# A nanobody against a Psychromonas protein-disulfide isomerase

Target, the isomerase or a domain of it: MQGELYFIYDLYCPWSYASTALIKRIQKKYTQLEIHLCHCDHYDGTSSAGYDQVQRVKAETNMRFSAEYLRFVDSPKKSTVLMNFMTWVQEKQPKKALEILSALQDMHFVDGMILGSKRDFNFIIEDFKLSPPNKVFQDKLTNESEYALSELQELQEFMGTNAFPALLLCVDDNAVLLDHARYLNDENAMITYIETLLESK

Starting nanobody: QVQLQESGGGLVQAGGSLRLSCVASGRTFRSYIDVWFRQAPGKERKFVAAILLNEINYAESVKGRFTISRDNAKNTVHLQMNSLKPEDTAVYYCHSLSLKKRKSYWGKGTQVTVSS

Predicted complex (target, then binder):
């Protein structure tokens, strides 16, 4: 399968965390599928996904959540630094972006890191051999992030939904918004679902 | 560097037809949302129609009268406008959003004038 998959997500979102794991497994099957990451900057410092949503993800998937993370699961989250960092990653290092996202999600949900300041990203910068980004670790969106968010809102208007996480698959002449939530723990069922959708013409 | 150039505007009587074209140069990917917007004098820019591959959306005010299409071989987006009304009078802008690059582009516009 040759095409593109556009993943709309927020790194603090536990459903996005489960969706990333599914996407990584699907990419092993579809090695020519290009993955494009679109951070949606959902959390503004007044809310969190919360304990109940994490329990639903645990019940419906095999994703791991540490006691360290659970101690602050209800604390308000602000996605600004993550939006800035991932926007920079997607622009400068697109081939590493999915693995960087997955690693940051593990650091947050499994290691219990907040990921709110420059120091929290030192391991990722070193491990992935990144040039340190300029000015992404600030408490306001970069110009690049503001532009990316504006263009994401246009995509969401086209799709008729601002729900996330969301997966838009573009293969051949088809653009399909995937109902991937049913398959978060079953990559083979997801593969069958995709193939059936593309054949039903 | 994507560049968009509209053509096909002009003066037409009510009930007539026009076909707008937008030639996109400098792009190599099919993963663009191509959009027509229009702006009447003294009004805000308004959505008309959008296309991504085989997915198409129209504003309610143009459904059944306008048809958006794309010729990938010529990198051209078309807007077939039928049953034109005086309220369709506007500058029509071509707009493209690159999903891969997360960048958007605007044409300079083409004037459509529908006389009663």
């Amino acid at each position: 399968m040759q095409g593109e998959l556009y993943f709309i997500y927020d790194l603090y979102c536990p459903w996005s965390y489960a969706s990333t794991a599914l996407i990584k497994r699907i990419q092993k099957k579809y090695t020519q599928l290009e993955i494009h990451l679109c951070h949606c900057d959902h959390y503004d410092g007044t809310s969190s996904a919360g304990y109940d949503q994490v329990q639903r993800v645990k019940a419906e998937t095999n994703m791991r959540f540490s006691a360290e993370y659970l101690r602050f699961v209800d604390s308000p989250k602000k996605s600004t630094v993550l939006m800035n960092f991932m926007t920079w990653v997607q622009e400068k290092q697109p081939k590493k972006a999915l693995e960087i996202l997955s690693a940051l999600q593990d650091m947050h949900f499994v290691d219990g890191m907040i990921l709110g300041s420059k120091r929290d990203f030192n391991f990722i910068i070193e491990d992935f051999k990144l040039s340190p980004p300029n000015k992404v670790f600030q408490d306001k969106l970069t110009n690049e992030s503001e532009y990316a968010l504006s263009e994401l809102q246009e995509l969401q208007e086209f799709m008729g939904t601002n729900a996330f996480p969301a997966l838009l698959l573009c293969v051949d002449d088809n653009a399909v918004l995937l109902d991937h939530a049913r398959y978060l723990n079953d990559e083979n069922a997801m593969i069958t679902y995709i193939e059936t959708l593309l054949e039903s013409k | 560097q994507v560049q968009l150039q509209e053509s096909g505007g002009g003066l037409v009587q009510a009930g007539g037809s026009l076909r707008l074209s937008c030639v996109a140069s400098g792009r190599t990917f099919r993963s663009y949302i191509d959009v027509w917007f229009r702006q009447a004098p003294g009004k805000e820019r308004k959505f008309v129609a959008a296309i991504l591959l085989n997915e198409i959306n129209y504003a309610e005010s143009v459904k059944g009268r306008f048809t958006i299409s794309r010729d990938n071989a010529k990198n051209t987006v078309h807007l077939q406008m039928n049953s034109l009304k005086p309220e369709d009078t506007a500058v029509y802008y071509c707009h493209s959003l690159s999903l891969k690059k997360r960048k958007s582009y605007w044409g300079k516009g083409t004037q459509v004038t529908v006389s009663s």

The site centers on a target helix running from Y147 to M159, where Y147, L155 and F158 lie among glutamates. Beside it are strands bearing E4, Y6, E34, H36, C170 and A175, and a loop with D172 and D173. Numbering is sequential along each chain and follows no antibody scheme.

All structures, and all judgments of whether binding rises, falls or holds, come from computation rather than measurement. Each round mutates the nanobody's best design so far, and a variant is carried forward only if it is predicted to bind better.

## The helix and its neighboring loop

Round 1 combines N57R and L99N. In CDR2, N57 rests on target F158 and hydrogen-bonds to its backbone, while L99 in CDR3 lies against target Y6 and L155. The pair is predicted to strongly disfavor binding, and no reliable pose emerges. A polar asparagine probably suits leucine's hydrophobic surroundings poorly, although the arginine may contribute.

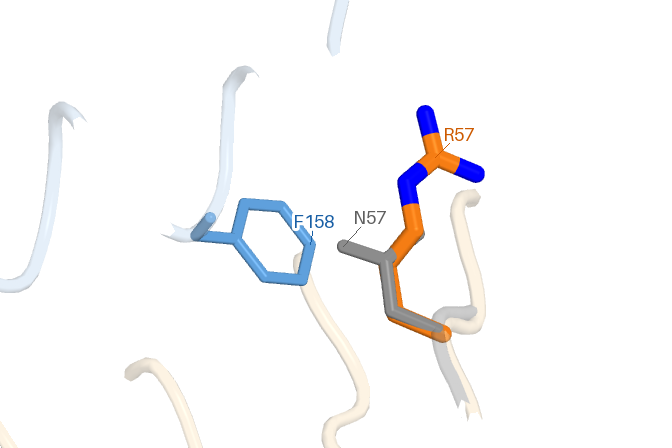
N57R laid onto the earlier pose beside target F158, with the old side chain gray, the new one orange and target residues blue. Here and below, any dashes link polar atoms that lie close in one sampled model; the text follows the consensus of the predictions, so the two can differ.

Round 2 pairs L99N with L97R, replacing a CDR3 leucine that lies along target E151 and E154. The variant shows much poorer predicted binding and cannot be placed with confidence. Arginine might seem a natural partner for glutamates, but any attraction appears insufficient to offset the loss of both leucines.

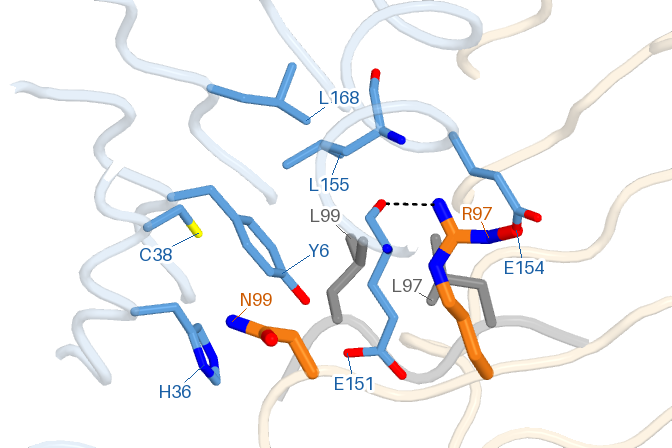
L97R and L99N near target Y6, E151, E154 and L155.

Round 3 makes A50S and L53I in CDR2. A50 touches target F158, and L53 nestles against target C170, D173, N174 and A175. In terms of predicted binding, this is a long step backward, with no dependable pose. Serine brings a hydroxyl to a nonpolar contact and isoleucine branches closer to the backbone, so either could spoil the fit.

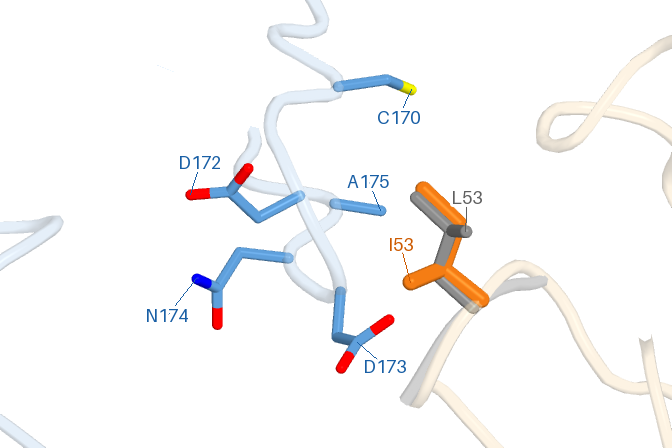
L53I laid onto the earlier pose beside target C170, D173, N174 and A175.

Round 4 introduces R30Y and K103V. R30 in CDR1 contacts target D172 and hydrogen-bonds to its backbone, while K103 in CDR3 only grazes target Y147. These mutations are predicted to weigh heavily against binding, leaving the pose uncertain. Removing two positive charges opposite an acidic surface is one possible cause.

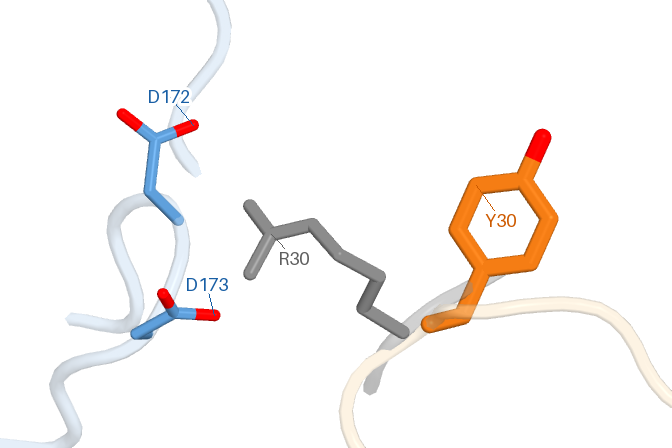
R30Y near target D172 and D173.

## Around F158 and Y147

Round 5 brings I33F and N57F. I33 in CDR1 sits against target L155 and F158, and N57 meets both F158 and its backbone. The variant shows far weaker computed binding, without a credible pose. Two rigid rings may crowd F158, and a phenylalanine side chain cannot donate a hydrogen bond.

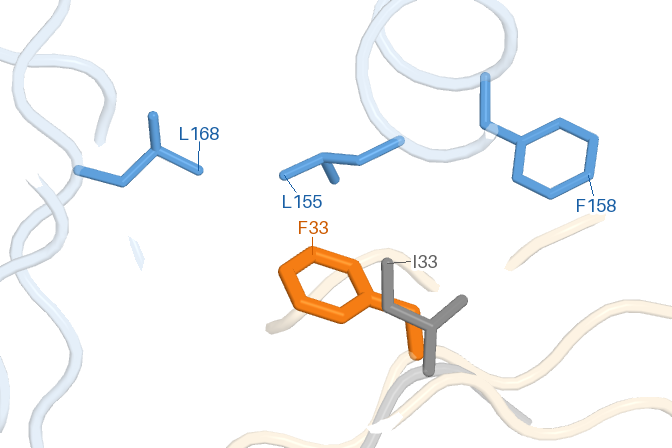
I33F beside target L155, F158 and L168.

Round 6 makes I51F and K103S. I51 in CDR2 merely brushes target F158, as K103 does target Y147. For predicted binding, the pair is a major setback, and the geometry is unresolved. Such faint contacts do not explain the result.

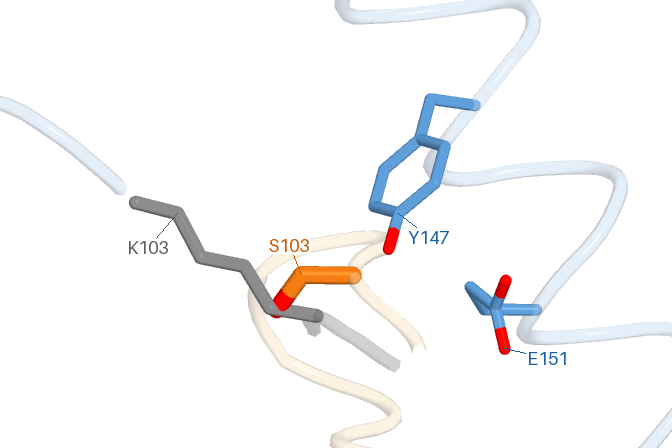
K103S laid onto the earlier pose near target Y147 and E151.

## The strands and the face beneath CDR3

Round 7 combines S31P and R102L. S31 in CDR1 hydrogen-bonds to target E4, while R102 in CDR3 touches target C38 and hydrogen-bonds to the backbone of target A148. The pair is predicted to strongly favor binding and becomes the best design so far.

P31 now packs against target Y6, and L102 against target A148 and E151. Nanobody S104 gains a backbone hydrogen bond to E151 but loses its side-chain bond to target Y147, and nanobody R30 stops packing on target D172. Snug nonpolar contacts, perhaps with a loop stiffened by proline, seem to outweigh the lost bonds, though neither mutation can be credited alone.

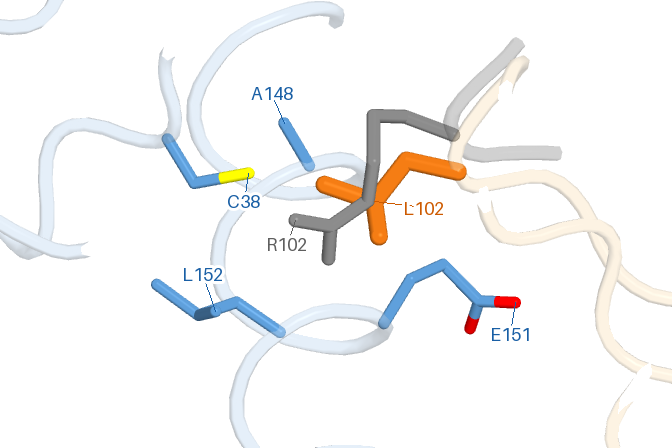
R102L among target C38, A148, E151 and L152.

Round 8 makes L99Y and S104N. L99 contacts target Y6 and L155, while S104 bonds to target Y147 and E151 through its backbone and to E151 through its hydroxyl. The variant shows much poorer modelled binding and no trustworthy pose. Tyrosine may be too large for leucine's niche, and asparagine may misalign the hydrogen bonds.

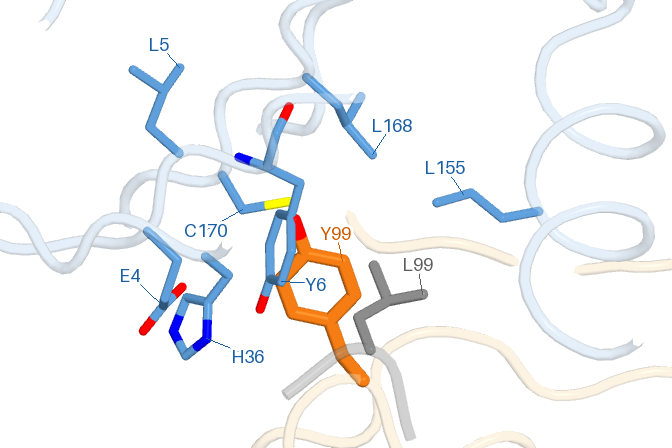
L99Y laid onto the earlier pose near target Y6, H36, L155 and L168.

Round 9 joins L97R with K103F. L97 lies along target E151 and E154, and K103 now rests on target Y147. In predicted binding, this falls far behind the best design so far, with no settled pose. Both variants containing L97R fare badly, which casts suspicion on the arginine without isolating it.

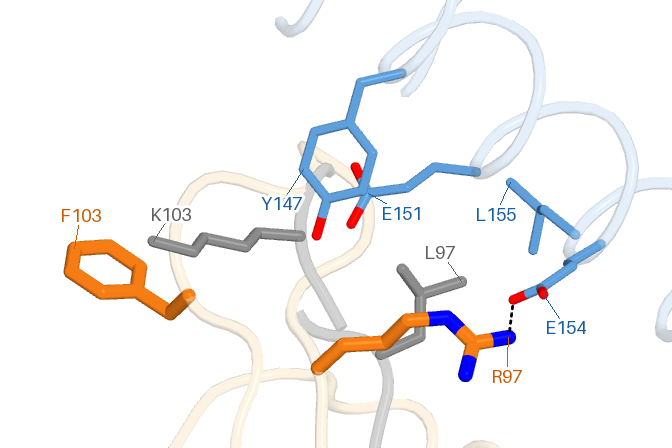
L97R and K103F near target Y147, E151 and E154.

Round 10 introduces L97V and L102I, replacing leucines that touch target E151 and E154, and target A148 and E151, respectively. These mutations are predicted to sharply disfavor binding. Both new residues keep the same partners, and nanobody E55 gains a salt bridge to target K201. However, nanobody N54 loses its hydrogen bond to target N174, and S104 its backbone bond to E151. Branching near the backbone may shift CDR3 against the helix.

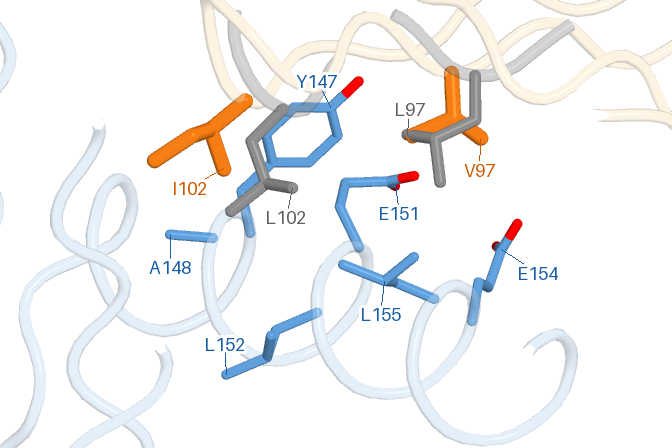
L97V and L102I along target A148, E151, L152 and E154.

## CDR2 and its neighbors at the interface

Round 11 makes N54I and S104L. N54 contacts target D173, shares a backbone hydrogen bond with it and also bonds to target N174, while S104 bonds to target Y147 and E151. The variant shows far poorer predicted binding, and its placement is unclear. Both substitutes are bulkier and lack polar groups, which probably disturbs these hydrogen-bonded edges.

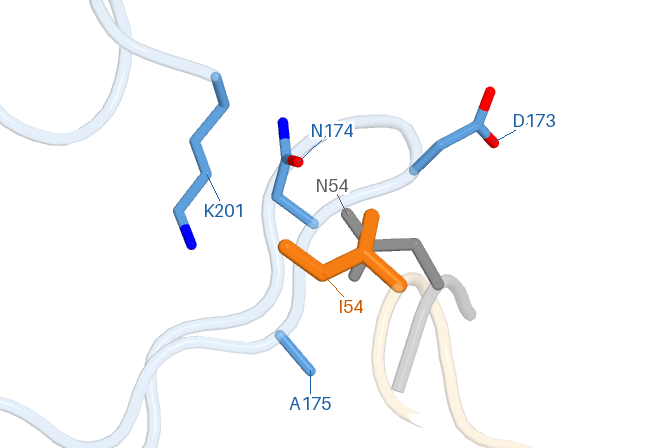
N54I laid onto the earlier pose beside target D173, N174 and A175.

Round 12 combines the CDR2 mutations E55L and N57K. E55 lies against target F158 and A175, and N57 packs on F158 and bonds to its backbone. In terms of predicted binding, this is an improvement, and both mutations are kept.

L55 and K57 retain those contacts, although nanobody N54 loses its bond to target N174. Leucine plausibly suits the nonpolar patch better than glutamate, and the pair makes the nanobody more positive opposite an acidic site. K57's compatibility also hints that charge at this position was not the difficulty in round 1.

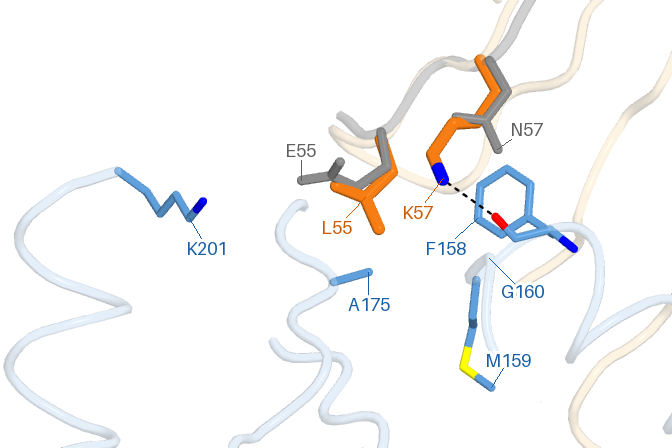
E55L and N57K near target F158, M159 and A175.

Round 13 introduces L52A and L102H. L52 in CDR2 covers target F158 and A175, and L102 at this stage touches target C38 and E151. The pair is predicted to be highly unfavorable for binding, and no convincing pose results. Alanine likely leaves a gap, while histidine puts a polar ring where leucine fitted.

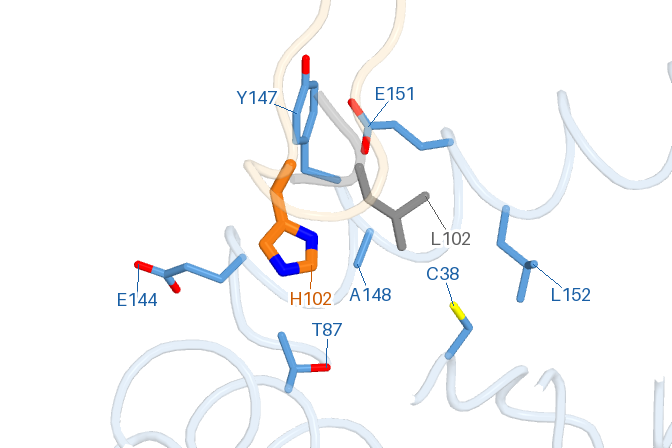
L102H near target C38, A148, E151 and L152.

## CDR1 and CDR2 around F158

Round 14 makes F29P and I33L in CDR1. F29 has no lasting contact with the target, while I33 touches target L155 and F158. The variant shows better predicted binding and is carried forward. P29 also makes no steady contact, and L33 keeps only F158. Nanobody L99 loses target L155, and L102 loses target C38. The contacts do not explain the gain, which may reflect loop shape.

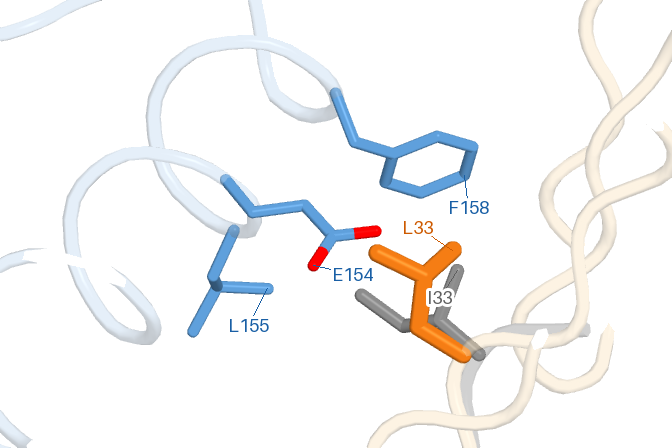
I33L beside target E154, L155 and F158.

Round 15 pairs L52V with L53P. L52 lies on target F158 and A175, and L53 on target C170 and D173 through A175. In terms of expected binding, this is a large step back, with no well-defined pose. Both replacements have less reach, and proline may distort the backbone beside nanobody N54.

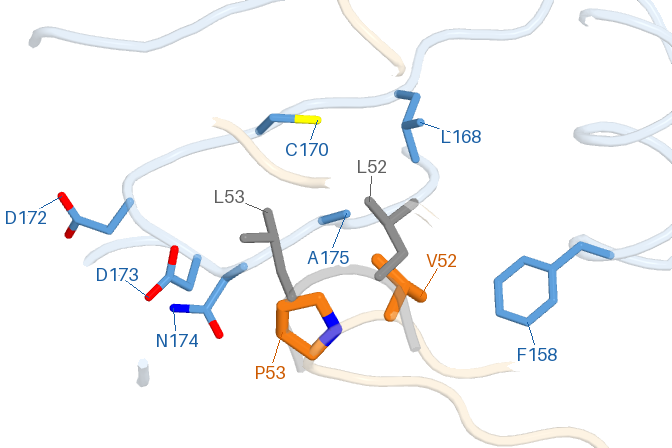
L52V and L53P near target F158, C170, D173 and A175.

## What the target asks of a binder

The best design overall comes from round 14 and carries F29P, S31P, I33L, E55L, N57K and R102L. It is predicted to bind far better than the starting nanobody, with a confidently modelled interface.

Its sequence: QVQLQESGGGLVQAGGSLRLSCVASGRTPRPYLDVWFRQAPGKERKFVAAILLNLIKYAESVKGRFTISRDNAKNTVHLQMNSLKPEDTAVYYCHSLSLKKLKSYWGKGTQVTVSS

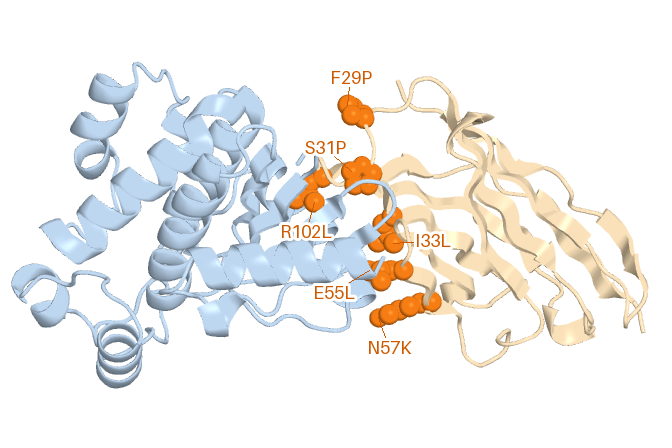
The final complex, with the target pale blue, the nanobody pale orange and side chains that differ from the start as orange spheres.

The predictions favor a nonpolar collar around target F158, formed by nanobody L33, A50, L52 and L55, with K57 bonding to the F158 backbone. They also favor leucine at 53 against target C170 and its adjoining loop, P31 and L99 on target Y6, and leucines at 97 and 102 along the helix.

Polar residues complete the modelled interface. Nanobody N54 bonds to the backbone of target D173 and A175, H95 to target E154, and S104 to target Y147 and E151. K100 forms salt bridges with target E4 and E34, and K103 rests on Y147. H95 and K100 were never varied.

The predictions argue against shortening or rebranching the interface leucines, making them polar, adding rings at 33, 57 or 99, or replacing N54, K103 or S104 with the residues tried. Because every mutation came with a partner, these preferences are inferred from pairs rather than established position by position.